The target is POP5 from Pichia, a protein subunit of the RNA-processing enzymes ribonuclease P and MRP. Its sequence is: MVRLKTRYILFQIHSESQTAPTPKTIISTLRLSLSKNYGDKGLADSITSFIIKYFSPKTGMGILRCHFDAVENVLGAMFFVQTLDGKNVVLEAIGVSGSISKAERRAIRRNKDMIRRLKNEGRENEVEGLILDMKDENEGEL

The site spans neighbouring helices, a short loop and an adjoining strand. The starting design is a helical minibinder of 74 residues: SVRSRQLFNILRSLYNQARKLGDEESMRRLEKLRAEVRAQGGVASAEQMAELQAIAQRVGRMMKEEAARKKNNQ

Here is the predicted structure of the unmutated complex.
Amino acid sequence: MVRLKTRYILFQIHSESQTAPTPKTIISTLRLSLSKNYGDKGLADSITSFIIKYFSPKTGMGILRCHFDAVENVLGAMFFVQTLDGKNVVLEAIGVSGSISKAERRAIRRNKDMIRRLKNEGRENEVEGLILDMKDENEGEL
Amino acid sequence: SVRSRQLFNILRSLYNQARKLGDEESMRRLEKLRAEVRAQGGVASAEQMAELQAIAQRVGRMMKEEAARKKNNQ
Repeated sequence: MVRLKTRYILFQIHSESQTAPTPKTIISTLRLSLSKNYGDKGLADSITSFIIKYFSPKTGMGILRCHFDAVENVLGAMFFVQTLDGKNVVLEAIGVSGSISKAERRAIRRNKDMIRRLKNEGRENEVEGLILDMKDENEGEL
Repeated sequence: SVRSRQLFNILRSLYNQARKLGDEESMRRLEKLRAEVRAQGGVASAEQMAELQAIAQRVGRMMKEEAARKKNNQ
């Protein structure tokens, strides 16, 4: 038996909208971008492993699992996305990991750094909206 | 910046794909585009973004055609 290699992409959505997109909208938008910018056949095979594992509406951060062979095309597809639900966005690819735990730890670290920066700028009132709501109990592995 | 880093990563990825396909035209276009973007501080114009997308679509078509030939020959 040959194990299928997967990768986890940590991403963040920066949107002009206060309304967070759903994972379903994110996936459908990325599938359209993959088709438009990279063609149908190879991408269709790749997206069968294509799942958002976690998404935090408040921070816009999420973790997407995809096939190892699709990683570069998915990163490009994220770059080419300009709108979600008609709102201007930037889909930032923060990093790629071989395990979900590494992606989660990286997300938690990024969130802590953002909170620290806001406090240093006197913007503590914005911190509540940025609290990460994914599996924080896994921090012990830091 | 984040957009600049992503842009250079895509330029490199497409170049490597074009090289594997033997698509020297796309390789030249990507080298020119990379040099222009670098001179502009890592920012692409709308025309340069459209050029990048056109190259990506061309490379994608060539990869799709190659995959189809392989499957038909089985």

All structures and outcomes here come from computation, and none has been measured. Each round mutates the working design, meaning the best one so far. Initially that is the starting sequence, which cannot be placed on POP5 with confidence.

Round 1 combines Q6N in the binder's first helix with Q53E in its third, and the call is that predicted binding is down. One amide side chain shortens and another becomes an acid, but without a reliable pose no contact explains the loss.

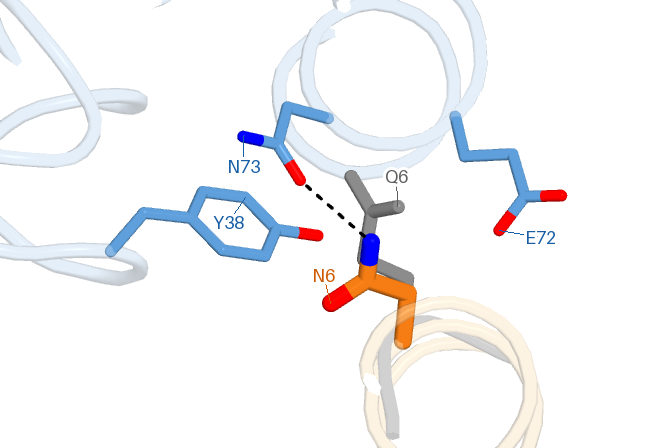
Q6N near target Tyr38, Glu72 and Asn73, with the old binder overlaid on the new pose; the old side chain is gray, the new one orange and target residues blue. Each close-up shows one of several predicted models, with close polar atoms joined by dashes; the text goes by what most predictions agree on, which may be fewer bonds.

With V2I applied in round 2, predicted binding is roughly maintained. The larger Ile2, at the start of helix 1, is modelled against target His14 and Glu92, but this brings no clear advantage and valine stays.

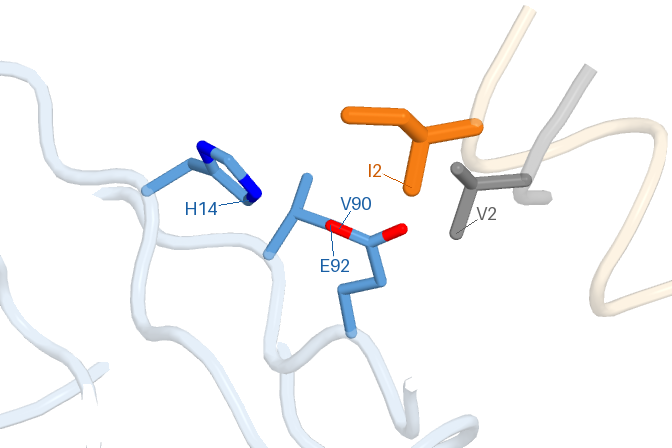
V2I beside target His14, Val90 and Glu92.

Round 3 puts R3E/L14E on the binder, and computed affinity decreases. Helix 1 trades a positive side chain and a hydrophobic one for acids. The binder's placement is uncertain before and after, so the cause stays open.

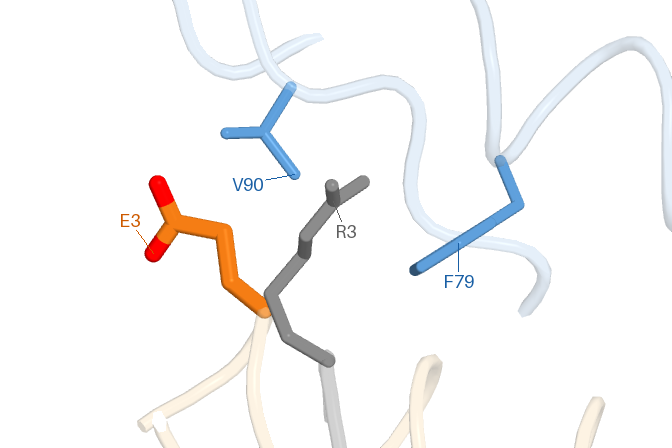
R3E with target Phe79 and Val90.

Carrying A56M in round 4, the binder is predicted to interact more weakly than the working design. Methionine adds bulk to helix 3, but there is no trustworthy interface in which to interpret it. The starting sequence remains the working design.

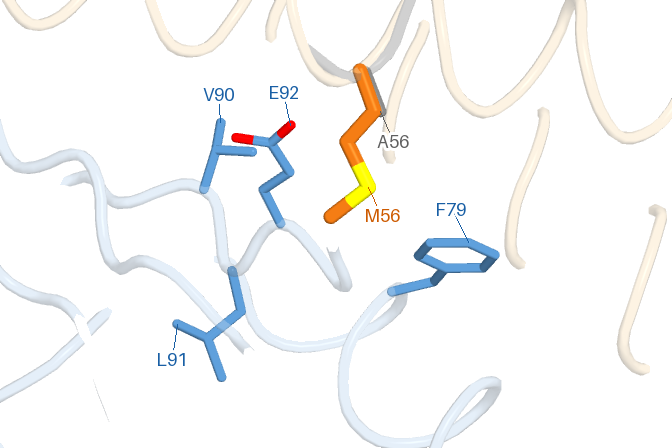
A56M with target Phe79, Val90, Leu91 and Glu92, the old binder overlaid on the new pose.

Round 5 introduces V2W/N9R, and predicted affinity is sharply up. Helix 1 now has a defined position. Its Trp2 lies against Val90, Leu91 and Glu92 of the target strand, while its Arg9 forms a salt bridge with target Glu72 and touches Leu75. A broad ring covering a strand and a complementary charge are both plausible anchors, and their contributions cannot be separated here. Both mutations enter the working design.

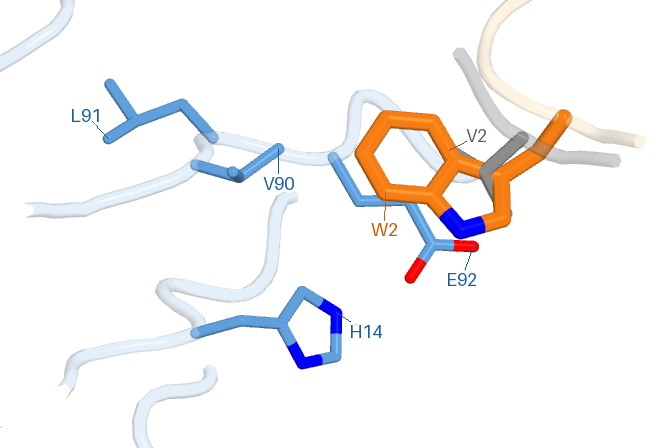
V2W among target His14, Val90, Leu91 and Glu92.

Against this new baseline, A56M in round 6 raises predicted affinity. Binder Ala56 reaches only target Tyr38, whereas Met56 also meets Asn37 and Phe80. Fitting a flexible, nonpolar chain against these aromatic rings apparently outweighs the loss of binder Gln17's hydrogen bond to target Asn73 and binder Gln57's contacts with target Lys36 and Asn37. The contrast with round 4 suggests that extra packing helps once the binder is well seated. Met56 is kept.

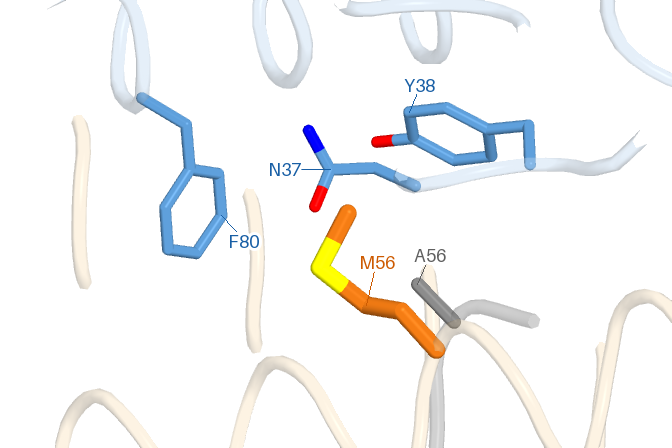
A56M beside target Asn37, Tyr38 and Phe80.

For K64D in round 7, the call is that predicted binding is up. Lys64, late in binder helix 3, forms a salt bridge with target Asp40 and touches Lys41. Asp64 instead nestles against Gly39 and Asp40 and hydrogen bonds to the backbone of Asp40 and Lys41. Backbone NH groups where a loop enters a helix suit a carboxylate, which may outweigh the repulsion from Asp40. Elsewhere, binder Gln17 regains its hydrogen bond and Arg9 fits closer to target Glu72. Asp64 joins the working design.

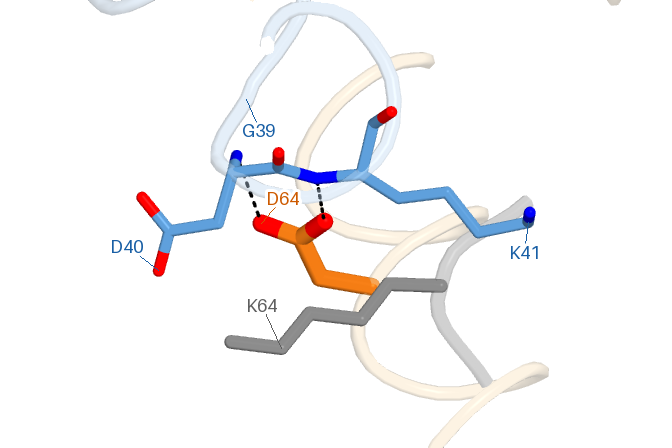
K64D beside target Gly39, Asp40 and Lys41.

With Q6R/D64N applied in round 8, binding is expected to be greatly reduced. Binder Arg6 keeps glutamine's contacts with target Phe79 and Ala93 and adds hydrogen bonds to the backbone of Ala93 and Ile94. However, binder Asn64 lacks aspartate's backbone bonds, and Trp2 loses target Leu91. This pairing alone cannot assign the blame.

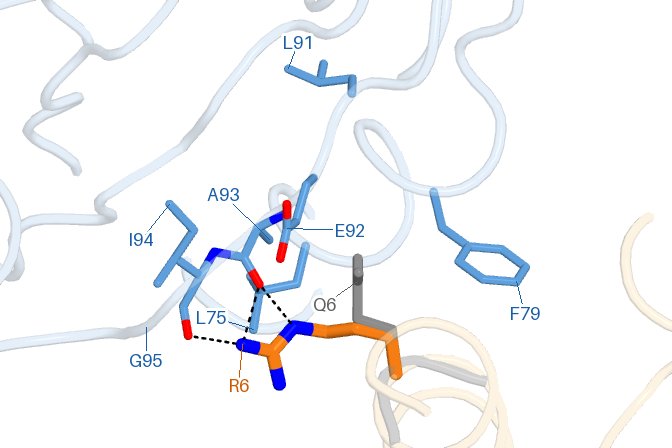
Q6R with target Leu75, Phe79 and Leu91 through Gly95.

Round 9 places D64N alone on the binder, and computed affinity decreases steeply. Asparagine has nearly aspartate's shape, yet it only rests against target Lys41, without the backbone hydrogen bonds. Binder Gln17 also loses its bond to target Asn73. The charged carboxylate appears to matter, and this mutation could account for the previous round's drop.

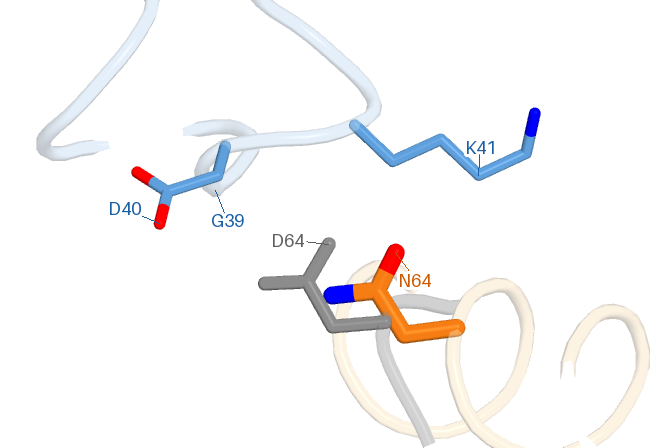
D64N near target Gly39, Asp40 and Lys41.

Carrying Q53Y in round 10, the binder forms a far weaker predicted interaction. Gln53 in helix 3 hydrogen bonds to target Asn37 and lies against Phe80, while tyrosine merely grazes Asn37. The rigid ring probably cannot fit where the slender amide does.

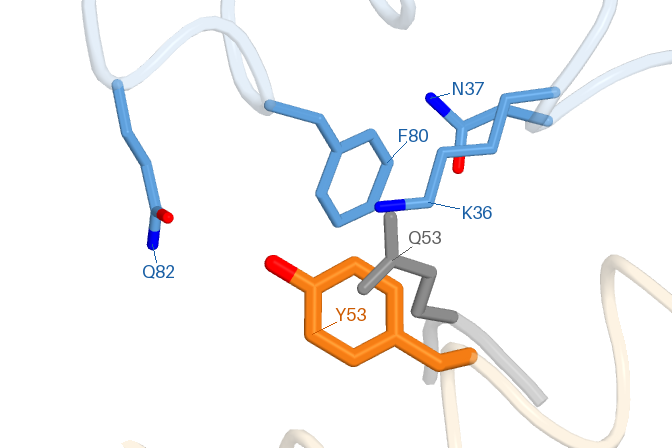
Q53Y with target Lys36, Asn37, Phe80 and Gln82.

Round 11 tests D64H, and modelled affinity is far down. Histidine touches target Lys41 but does not replace aspartate's backbone bonds, and binder Ala67 loses its own contact with Lys41. New contacts from binder Gln57 to target Lys36 and Asn37 evidently do not compensate.

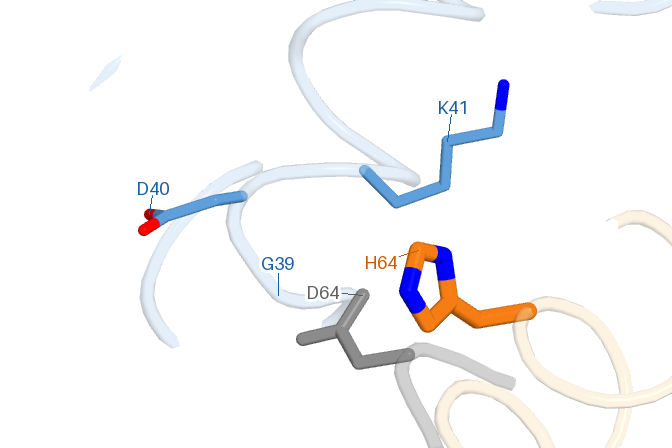
D64H beside target Gly39, Asp40 and Lys41.

Relative to the working design, D64G in round 12 lowers predicted affinity. Glycine has no side chain to bond with the target backbone and only brushes Lys41. The penalty is milder than for asparagine or histidine, a difference the contacts do not explain.

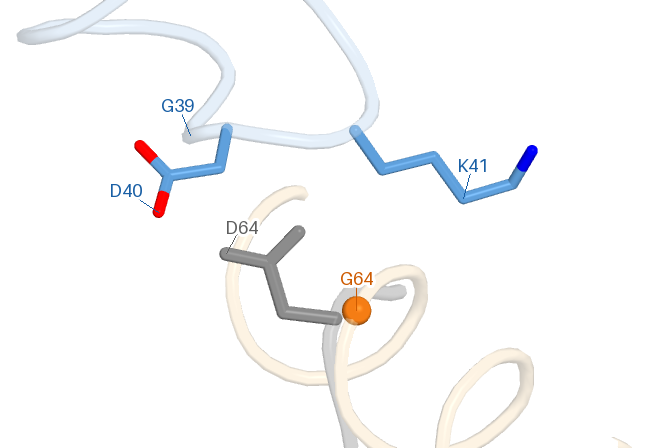
D64G near target Gly39, Asp40 and Lys41.

The call for L52M in round 13 is that predicted binding is flat. Leucine and methionine at this helix 3 position both lean on target Phe80, so either seems to supply the needed hydrophobic surface. Leu52 stays.

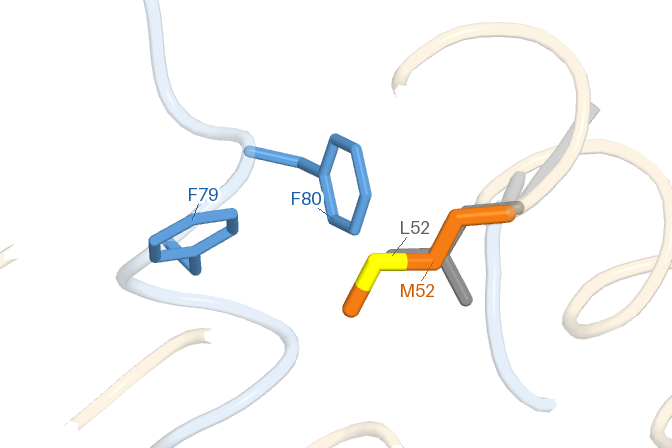
L52M with target Phe79 and Phe80.

With R9M/M56A applied in round 14, computed binding is about maintained. Binder Met9 gives up the salt bridge but still touches target Glu72 and Leu75, and binder Ser13 gains a hydrogen bond to Glu72. Ala56 keeps target Phe80 while losing Asn37 and Tyr38. Given round 6, the changes around position 9 may offset a cost at 56, although R9M is not tested alone. The working design is unchanged.

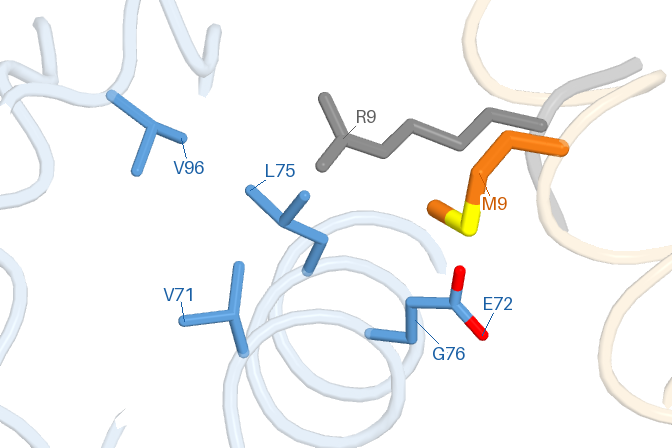
R9M among target Val71, Glu72, Leu75, Gly76 and Val96.

Round 15 puts W2Y/D64A on the binder, and predicted affinity decreases greatly. Tyr2 exchanges tryptophan's contact with target Val90 for Ala93 and hydrogen bonds to the backbone of Leu91 and Ala93. Binder Ala64 touches target Lys41 but makes no backbone bonds. Earlier rounds make losing Asp64 the likelier cause, leaving tyrosine's own effect unknown.

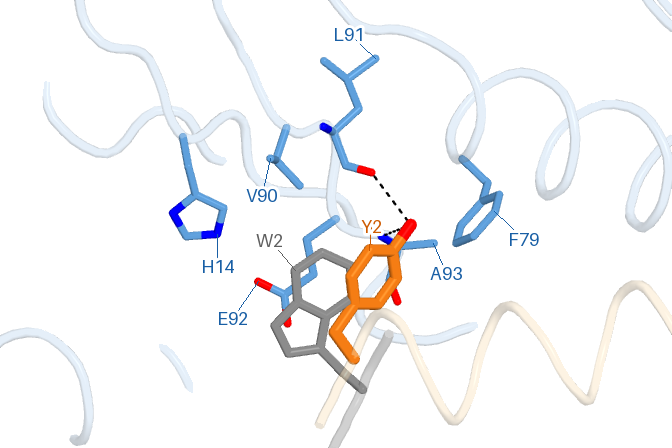
W2Y with target His14, Phe79 and Val90 through Ala93.

Carrying Q6S/D64H in round 16, the binder is modelled to hold the target far more weakly. The shorter Ser6 retains target Phe79 but not Ala93. His64 finds a hydrogen bond to target Asp45, yet again lacks aspartate's backbone bonds. Since D64H alone is very costly, little can be concluded about serine.

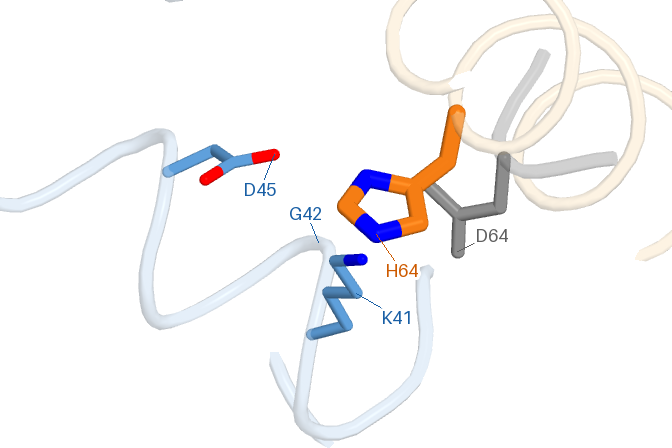
D64H with target Lys41, Gly42 and Asp45, the old binder overlaid on the new pose.

Round 17 tries Q6P, and predicted affinity is essentially flat. Pro6 keeps target Phe79 and gives up Ala93, while binder Trp2 loses target Leu91. Proline often disrupts helices but may be tolerated this near the start of one. Gln6 is retained.

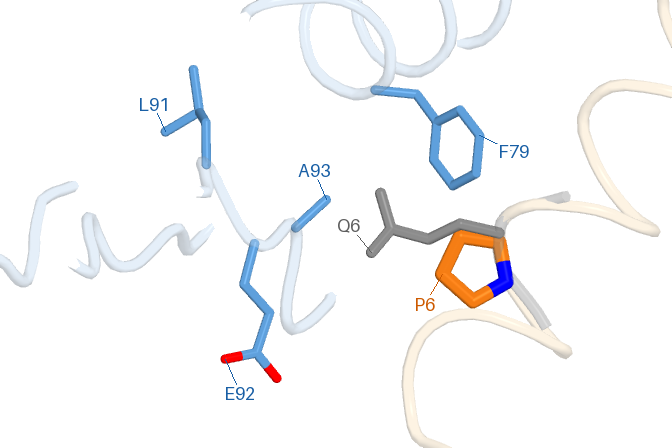
Q6P near target Phe79, Leu91, Glu92 and Ala93.

With the working design as the baseline, M56K in round 18 greatly lowers predicted affinity. Lysine reaches target Asn37, Tyr38 and Phe80 as methionine does, even adding a hydrogen bond to the Asn37 backbone. But the binder shifts, with Trp2 leaving target Val90 and Arg9 leaving target Leu75. The likely problem is the cost of burying a charge in a largely nonpolar patch.

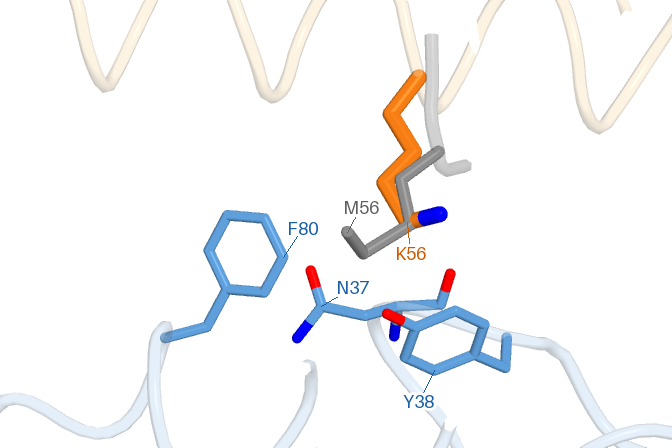
M56K beside target Asn37, Tyr38 and Phe80.

The best design overall is the one from round 7, carrying V2W/N9R/A56M/K64D. It has a confidently modelled interface and is predicted to bind far better than the start: SWRSRQLFRILRSLYNQARKLGDEESMRRLEKLRAEVRAQGGVASAEQMAELQAIMQRVGRMMDEEAARKKNNQ

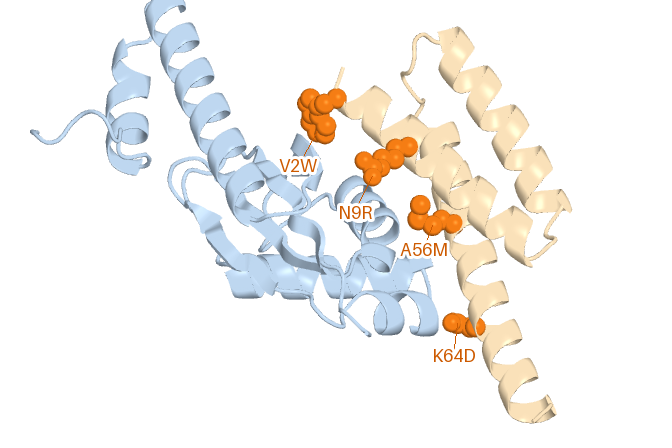
The final complex, with the target pale blue, the binder pale orange and side chains that differ from the start as orange spheres.

The predictions favor a binder that engages POP5 through helices 1 and 3. On helix 1, they favor Trp2 over the target's Val90 to Glu92 strand together with a long side chain at position 9 against Glu72 and Leu75, where the salt bridge appears dispensable. Binder Arg3, Gln6, Leu7 and Ile10 surround target Phe79, with some latitude at position 6.

On helix 3, they favor leucine or methionine at 52 against target Phe80, glutamine at 53 bonding to Asn37, and methionine at 56 against Tyr38 and Phe80 once the binder is seated. The clearest preference is for aspartate at 64, facing the backbone of target Asp40 and Lys41 despite the nearby like charge. The changes to avoid are a bulky ring at 53, a positive charge at 56, and giving up the carboxylate at 64, even for its closely matched amide.